Side-chain recognition between a minibinder and holo-[acyl-carrier-protein] synthase

The target is bacterial holo-[acyl-carrier-protein] synthase.

Target sequence: MIFGVGIDLVEIGRIETILKKWEEKFLCRIYSAEEIRYCNQRARPAVHFAARFAVKEAFLKAIGLGMGGGVRFRDIETIHDERGKPVLKLAGGASSFLEAHEIRAVHLTISHTNAHATAIVILER

Starting binder sequence: GLSAAEAAARLAELREFTRDVLALMGLPAEGVPDNPDAEIPPELAAVVRFMINYFKELVREEQQ

A model of the two together, with the target as the first chain:
């Protein structure tokens, strides 16, 4: 049974602008250390930062922003499995939310163009 | 502690950062005034208050 669905679309140019202005303050407040390390190793880091921001937004939409107390952006981490597929790793308040609502499956997909990144998160009971 | 001027400057920076993140999220960012004494529009109050408090906690942790 679907508990929630979230979708988000992030303009990569806006990520580039906020990175120039806030630098490590933006990165450290939004992303995990591992996400920062991974994205900075890519040819165009802003694409990958935009994709991960879209994932965090999609997750927060799937659980509802008004219910997001105690859920940190950094707790909603995009990692990769052995095949290179992006998957969600949840910690802290995000993990606790899933347990409290008996969410048994989390699905993620990401797509991007040169200008935008998008993500869909589906939560199942 | 912080002086009143330092506290005000720090809150203004947090409001500016929050506004920029709200804009990135596609939310109405112009509802977050630079002036710390300015009133937040009621329809945005819950989201703005959550985001400011959230980032305030993260900044506090950075300084520990």
């Amino acid at each position: 049974m679907i508990f929630g669905v979230g979708i988000d679309l992030v303009e990569i140019g806006r990520i580039e602008t906020i990175l120039k202005k806030w630098e490590e303050k933006f990165l450290c407040r939004i992303y995990s250390a591992e996400e920062i390390r991974y994205c900075n190793q890519r040819a165009r880091p802003a694409v990958h930062f935009a994709a991960r921001f879209a994932v965090k937004e999609a997750f927060l939409k799937a659980i509802g922003l008004g219910m997001g107390g105690g859920v940190r952006f950094r707790d909603i981490e995009t990692i990769h499995d052995e095949r290179g597929k992006p998957v969600l790793k949840l910690a802290g308040g995000a993990s606790s939310f899933l347990e409290a609502h008996e969410i048994r499956a989390v699905h993620l997909t990401i797509s991007h163009t040169n200008a935008h990144a998008t993500a869909i998160v589906i939560l199942e009971r | 502690g912080l002086s009143a001027a330092e506290a005000a400057a720090r809150l203004a920076e947090l409001r500016e950062f929050t506004r920029d993140v709200l804009a990135l999220m596609g939310l109405p960012a112009e509802g977050v005034p630079d002036n710390p004494d300015a009133e937040i529009p009621p329809e945005l109050a819950a989201v703005v208050r959550f985001m400011i408090n959230y980032f305030k906690e993260l900044v506090r942790e950075e300084q520990q």

All structures and effects on binding are computed predictions, not measurements.

The first trial concerns A23F/M51F, and predicted binding improves. In the binder's first helix, position 23 keeps its backbone hydrogen bond to target R14 and now lays a ring against that arginine. In the second helix, F51 retains the methionine's contact with target F73 and also reaches M67. Binder V21 and E62 gain packing on target F26 and R29, respectively. The rings probably bury more surface, though neither can be credited alone. Both are carried forward in the running best.

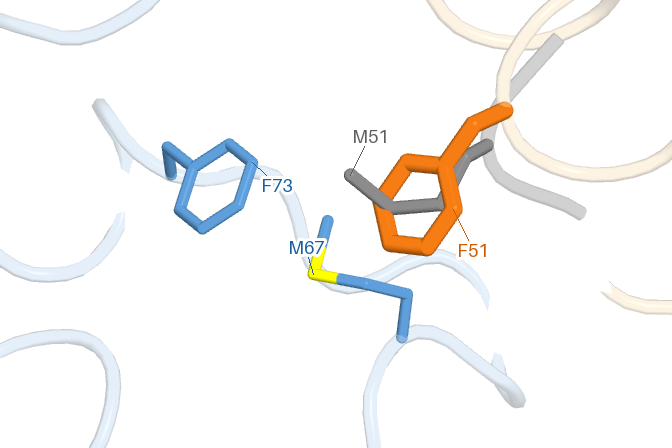
M51F beside target M67 and F73, with the old side chain gray, the new one orange and target residues blue. Dashes in these pictures mark polar contacts in a single prediction; the description keeps to bonds found in a majority of the models.

The predicted affinity conferred by D20M/E61K falls far below that of the running best. Binder D20 had a salt bridge to target K21 and a hydrogen bond to W22, while binder E61 paired with target R72. The variant cannot be placed reliably. Removing both carboxylates and setting a lysine near an arginine plausibly spoils the charge match.

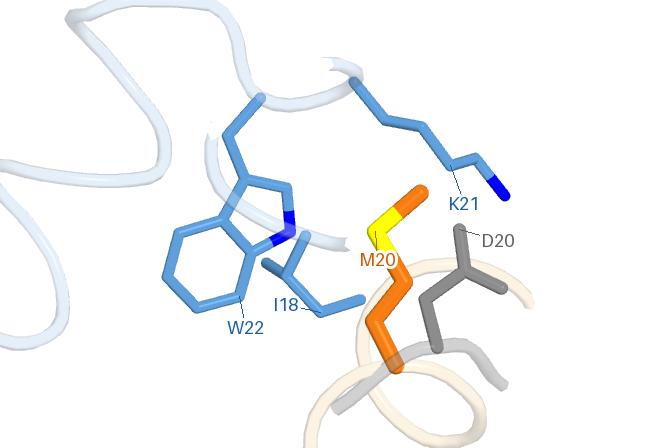
D20M with target I18, K21 and W22.

F51S/Y54N is predicted to destabilize the complex greatly. Serine loses the contacts of binder F51 with target M67 and F73. Asparagine still touches target F73, but gives up the tyrosine's packing on M67 and R72, and its hydrogen bond moves from the backbone of F73 to that of V71. Small polar groups seem unable to cover this patch as the rings do.

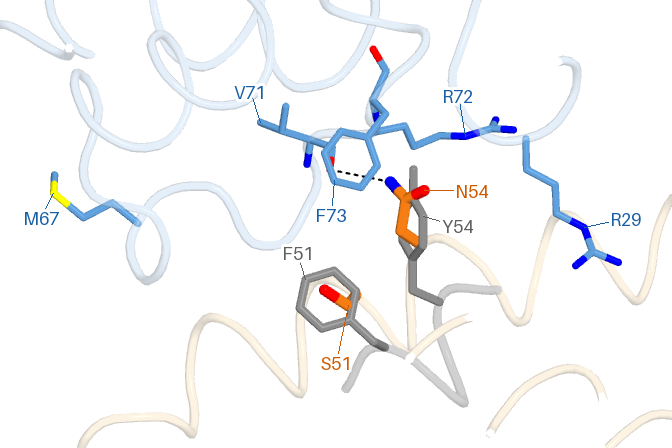
F51S and Y54N with target R29, M67, V71, R72 and F73.

The computed binding verdict on L24V/Y54V is much worse. Binder L24 sits among target R14, I15, I18, F26 and F53, and the shorter valine no longer reaches F26. At binder position 54, valine only grazes target R29, forfeiting the tyrosine's packing and hydrogen bond. The salt bridge from binder E61 to target R72 also disappears. Lost reach at either mutated site could be responsible.

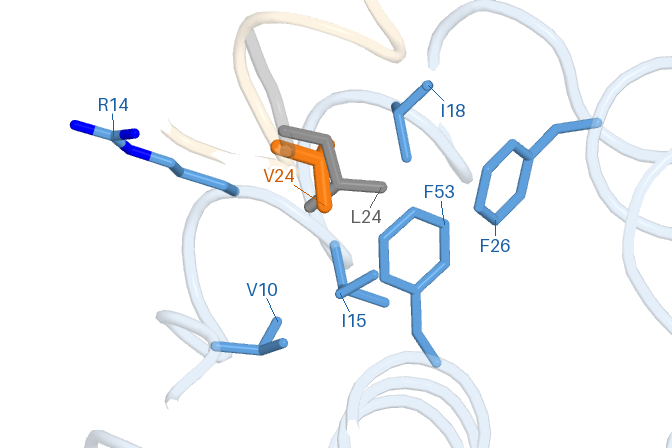
L24V among target V10, R14, I15, I18, F26 and F53.

With D20I/L58F, predicted binding worsens sharply. Isoleucine lies against target I18, W22 and F26 but cannot reproduce the aspartate's polar bonds, and binder E16 loses its own salt bridge to target K21. In the second helix, F58 stays on target R29 and exchanges R72 for R74. The added nonpolar contact apparently fails to compensate for leaving K21 without its acidic partners.

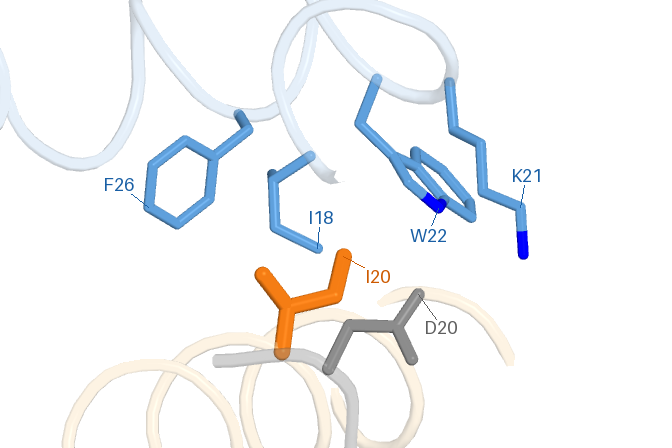
D20I with target I18, K21, W22 and F26.

The modelled affinity of E13T/Y54V trails the running best by a wide margin, and no dependable binding arrangement emerges. Binder E13, in the first helix, had rested on target W22 and paired with K25. Threonine is shorter and uncharged, while valine again removes the ring and hydroxyl that engaged target F73. Either loss may matter.

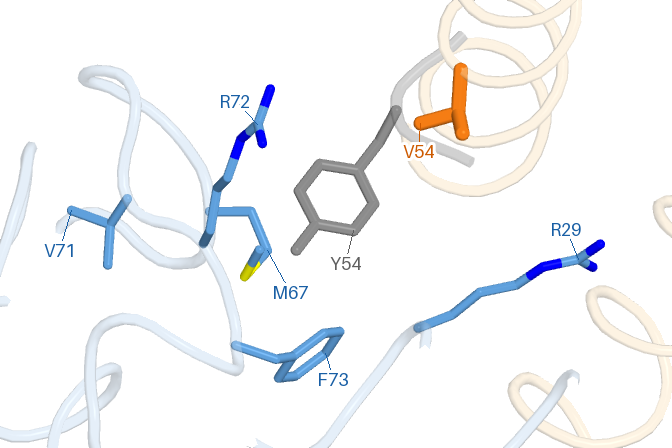
Y54V, laid onto the earlier design's pose, with target R29, M67, V71, R72 and F73.

The expected outcome of E13I/E62H is a far less stable complex. Isoleucine touches target W22 and F26 but gives up the salt bridge to K25. Near the binder's end, E62 had both packed and formed a salt bridge with target R29, whereas histidine finds no lasting partner. The binder shifts on the target, suggesting that these charge pairs help to position it.

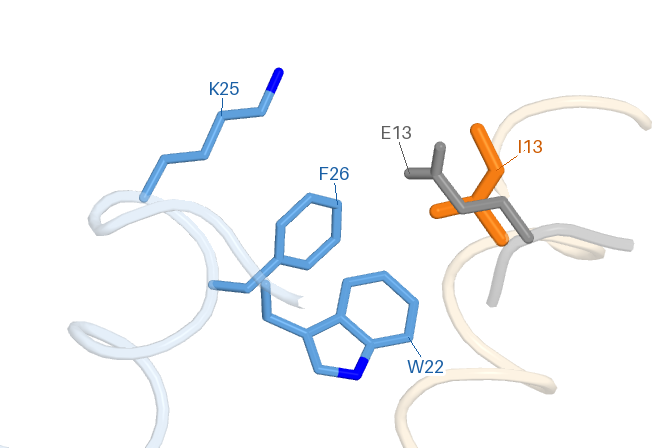
E13I with target W22, K25 and F26.

For F23H/F50L, the verdict is weaker predicted binding. Histidine keeps the backbone hydrogen bond and packing with target R14, and leucine, in the second helix, touches target M67 as phenylalanine did. The partners are unchanged, so the contacts do not explain the decline.

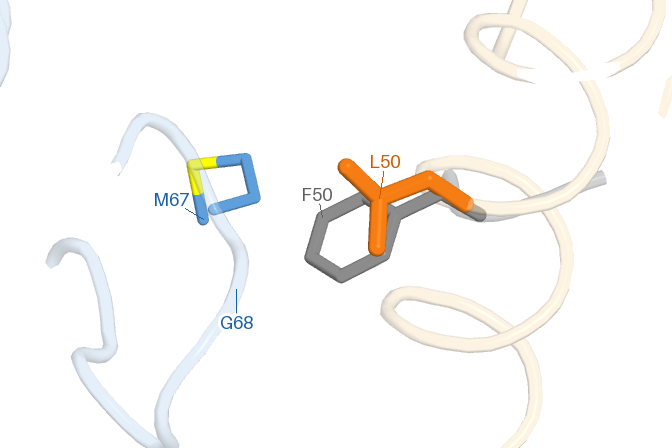
F50L with target M67 and G68.

The next trial concerns F23I/F55W, and predicted binding drops steeply. Isoleucine preserves the backbone hydrogen bond to target R14, which needs no particular side chain, but loses the ring's packing. Binder F55 had lain against target I30, yet the larger tryptophan makes no persistent contact. It may fit this part of the second helix's face poorly, since extra bulk helps only where shapes match.

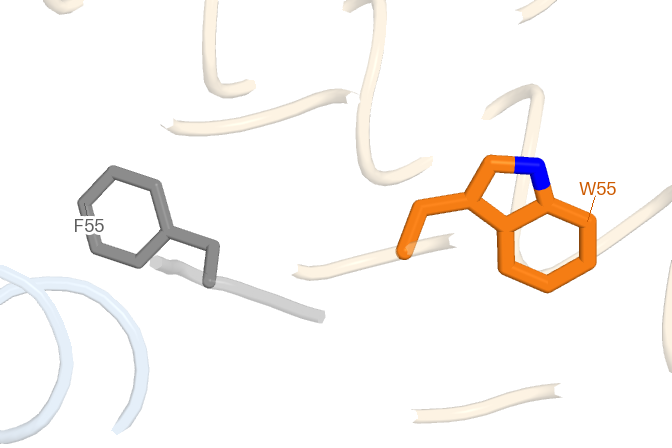
F55W, with the old binder laid onto the new pose and no target residue near enough to draw.

The predicted affinity conferred by S3D/P33V exceeds that of the running best. Position 3 opens the binder's first helix and position 33 lies in its loop, and neither holds a target contact before or after. Elsewhere, binder V47 gains packing on target L65, and binder F51 on target L60. An indirect effect on the binder's shape or seating is possible, but its source is unresolved. Both mutations join the running best.

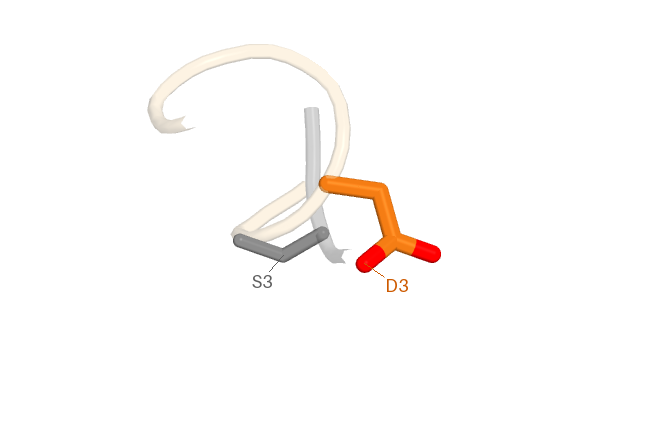
S3D, with no target residue close enough to show.

V48G/V59L is computed to destabilize the complex. Both sites lie in the second helix. Leucine turns a glancing contact with target R29 into real packing, while position 48 stays off the target. However, binder F51 leaves target L60, and binder E62 loses its packing on R29. Glycine, a poor helix former, may loosen the segment that presents them.

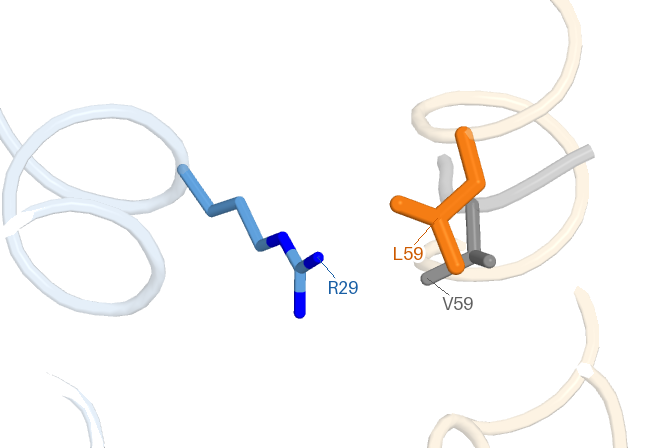
V59L beside target R29.

The verdict on I52Y/V59L is roughly steady predicted binding. Binder position 52, also in the second helix, has no regular partner as either residue. Leucine again meets target R29, and binder E13 gains a salt bridge to that arginine, but binder V21 loses target F26. These changes may offset one another, and the running best stands.

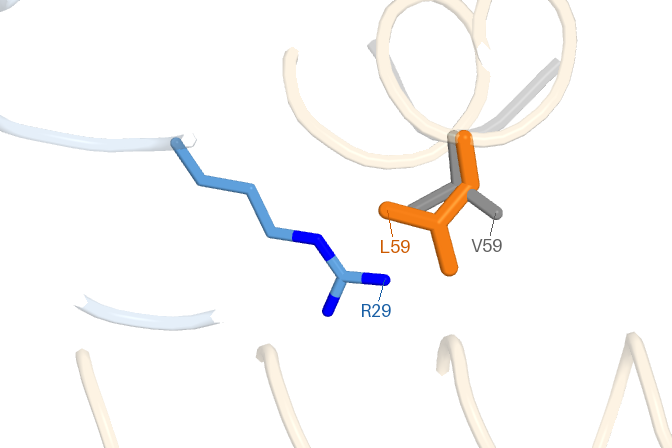
V59L and the target's R29.

With I40P/V59L, modelled binding worsens. Binder L59 and E13 make the same new contacts with target R29, and loop position 40 remains off the interface. The contacts offer no reason for the decline. Because V59L was tolerated alongside I52Y, proline's restriction of the loop backbone is a reasonable suspect.

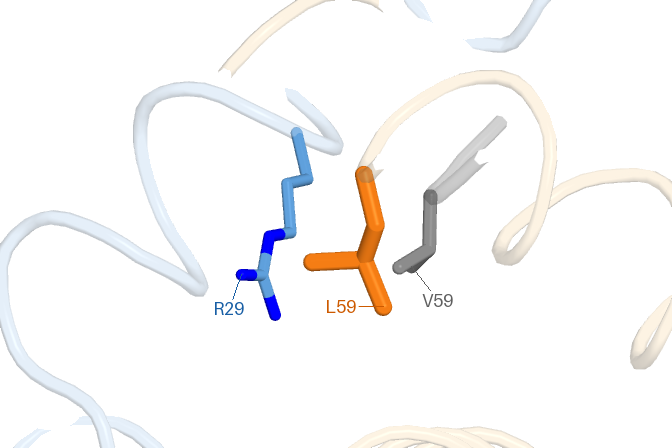
V59L shown with target R29.

The expected affinity of A5E/V59L about equals that of the running best. Position 5, early in the first helix, engages the target as neither residue. The gains at target R29 recur, binder V21 again loses target F26, and binder R19 comes near the like-charged target K21. Fuller packing by L59 has brought no net benefit in any of these pairings, and neither mutation is kept.

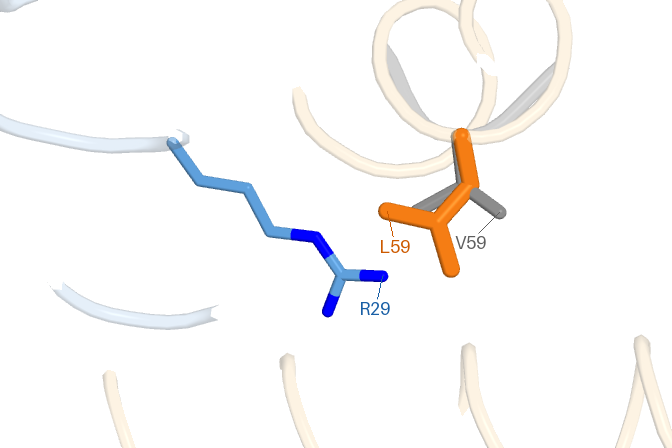
V59L next to R29 of the target.

The predicted outcome of E13W/F50Y is a severely destabilized complex. Tryptophan removes the charge with which binder E13 paired with target K25, while tyrosine adds a hydroxyl to a ring that only brushed target G68. The variant's placement is too uncertain to assign new contacts, but the result fits the other losses that accompany replacement of E13.

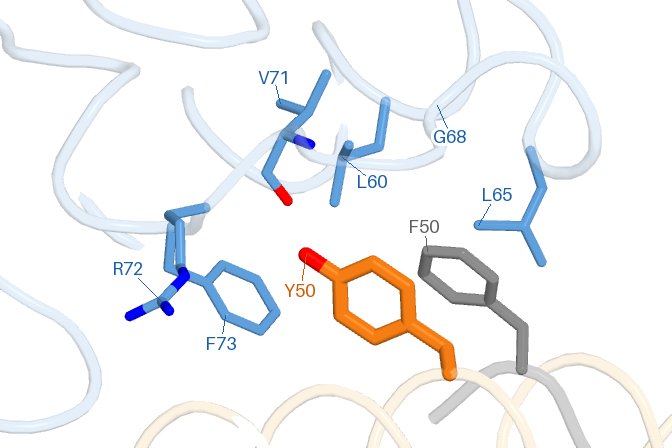
F50Y, laid onto the earlier design's pose, with target L60, L65, G68, V71, R72 and F73.

For E16D/E62R, the computed verdict is worsened binding. In the first helix, aspartate keeps the glutamate's charge and its contact with target W22, but loses packing and the salt bridge with K21, probably because it is one methylene shorter. Arginine at binder position 62 abandons target R29, as like charges would suggest. A new salt bridge from binder E13 to R29 does not appear to make up the difference.

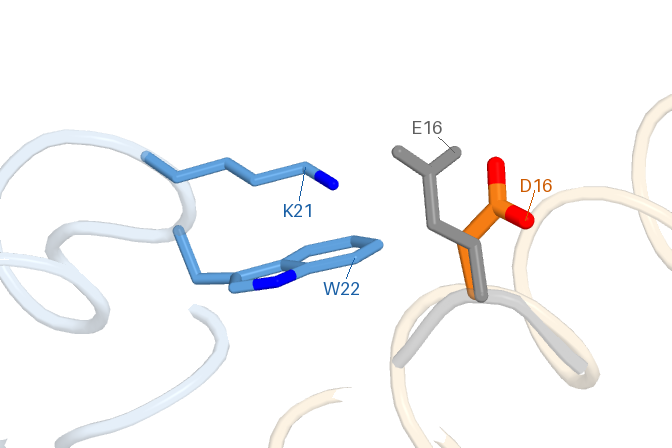
E16D with target K21 and W22.

The trial of F23D/F50Y gives much weaker predicted binding. Aspartate might seem a natural partner for target R14, yet it keeps only the backbone hydrogen bond and loses the ring's packing. Tyrosine, replacing a ring that skimmed target G68, meets M67 and R72 and hydrogen bonds to the backbone of R29. The binder shifts, and its V47 and F51 leave target L65 and L60. The new contacts may thus come at the expense of a better overall fit.

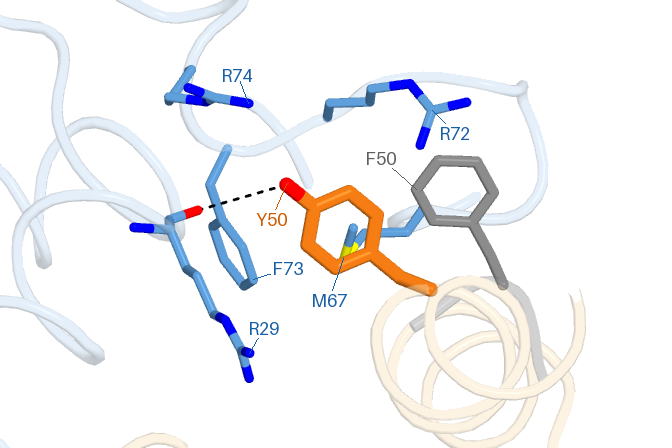
F50Y, with the old binder laid onto the new pose, among target R29, M67, R72, F73 and R74.

The modelled affinity of F51A/Q63L lies far below that of the running best. Alanine loses the ring's contacts with target L60 and F73, and binder F55 also comes away from F73. Position 63, at the end of the second helix, has no stable contact in either form. Loss of F51 is the likelier cause, in keeping with the earlier serine variant, though neither trial isolates it.

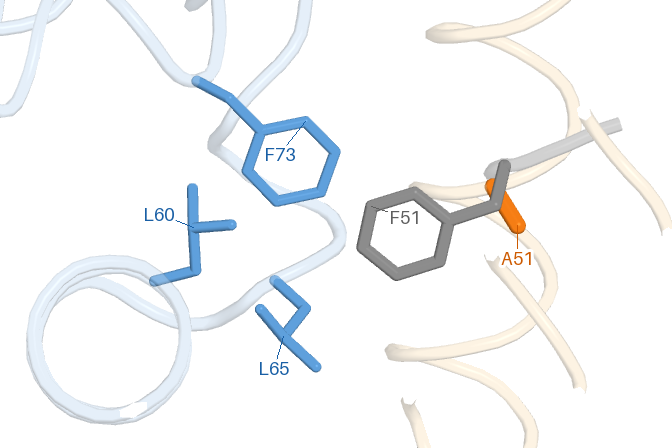
F51A with target L60, L65 and F73.

E61A/E62K is predicted to destabilize the complex greatly, leaving no well-defined bound position. The two binder glutamates had formed salt bridges with target R72 and R29, respectively. Deleting one charge and reversing the other probably turns an attraction at this end of the helix into a repulsion.

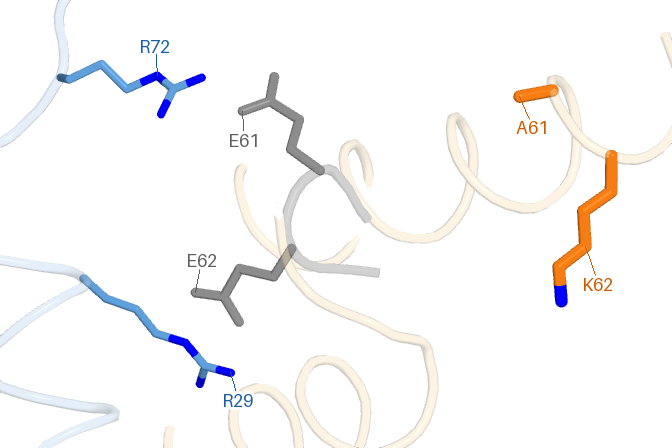
E61A and E62K, laid onto the earlier design's pose, with target R29 and R72.

The best design overall is S3D/A23F/P33V/M51F, which has a confidently modelled interface and is predicted to bind far better than the start.

Final binder sequence: GLDAAEAAARLAELREFTRDVLFLMGLPAEGVVDNPDAEIPPELAAVVRFFINYFKELVREEQQ

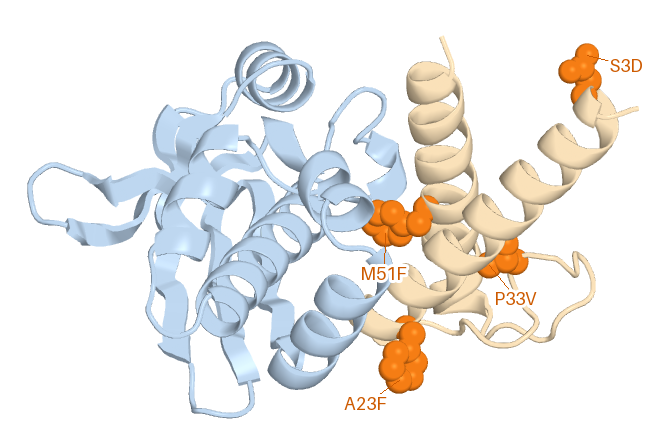
The whole final complex, with the target pale blue, the binder pale orange and side chains that differ from the start as orange spheres.

The predictions favor a binder whose two helices present large nonpolar side chains bordered by acids. On the first helix, F17, V21, L24 and M25 cover the target surface around I15, I18, W22, F26 and F53, while F23 lies against target R14. On the second, V47 meets target L65, and F51, Y54 and F55 gather around target F73, with the tyrosine hydrogen bonding to its backbone. The target's basic residues are best met by carboxylates of sufficient reach: binder E13 for target K25, E16 and D20 for K21, E61 for R72, and E62 for R29.

The predictions disfavor variants that neutralize or reverse those charges, shrink binder L24, F51 or Y54, replace F23 or F50, enlarge F55, or put glycine at 48 or proline at 40. Extra packing from position 59 shows no advantage, whereas changes away from the interface can matter. Since every trial pairs its mutations, each single-position preference remains an inference.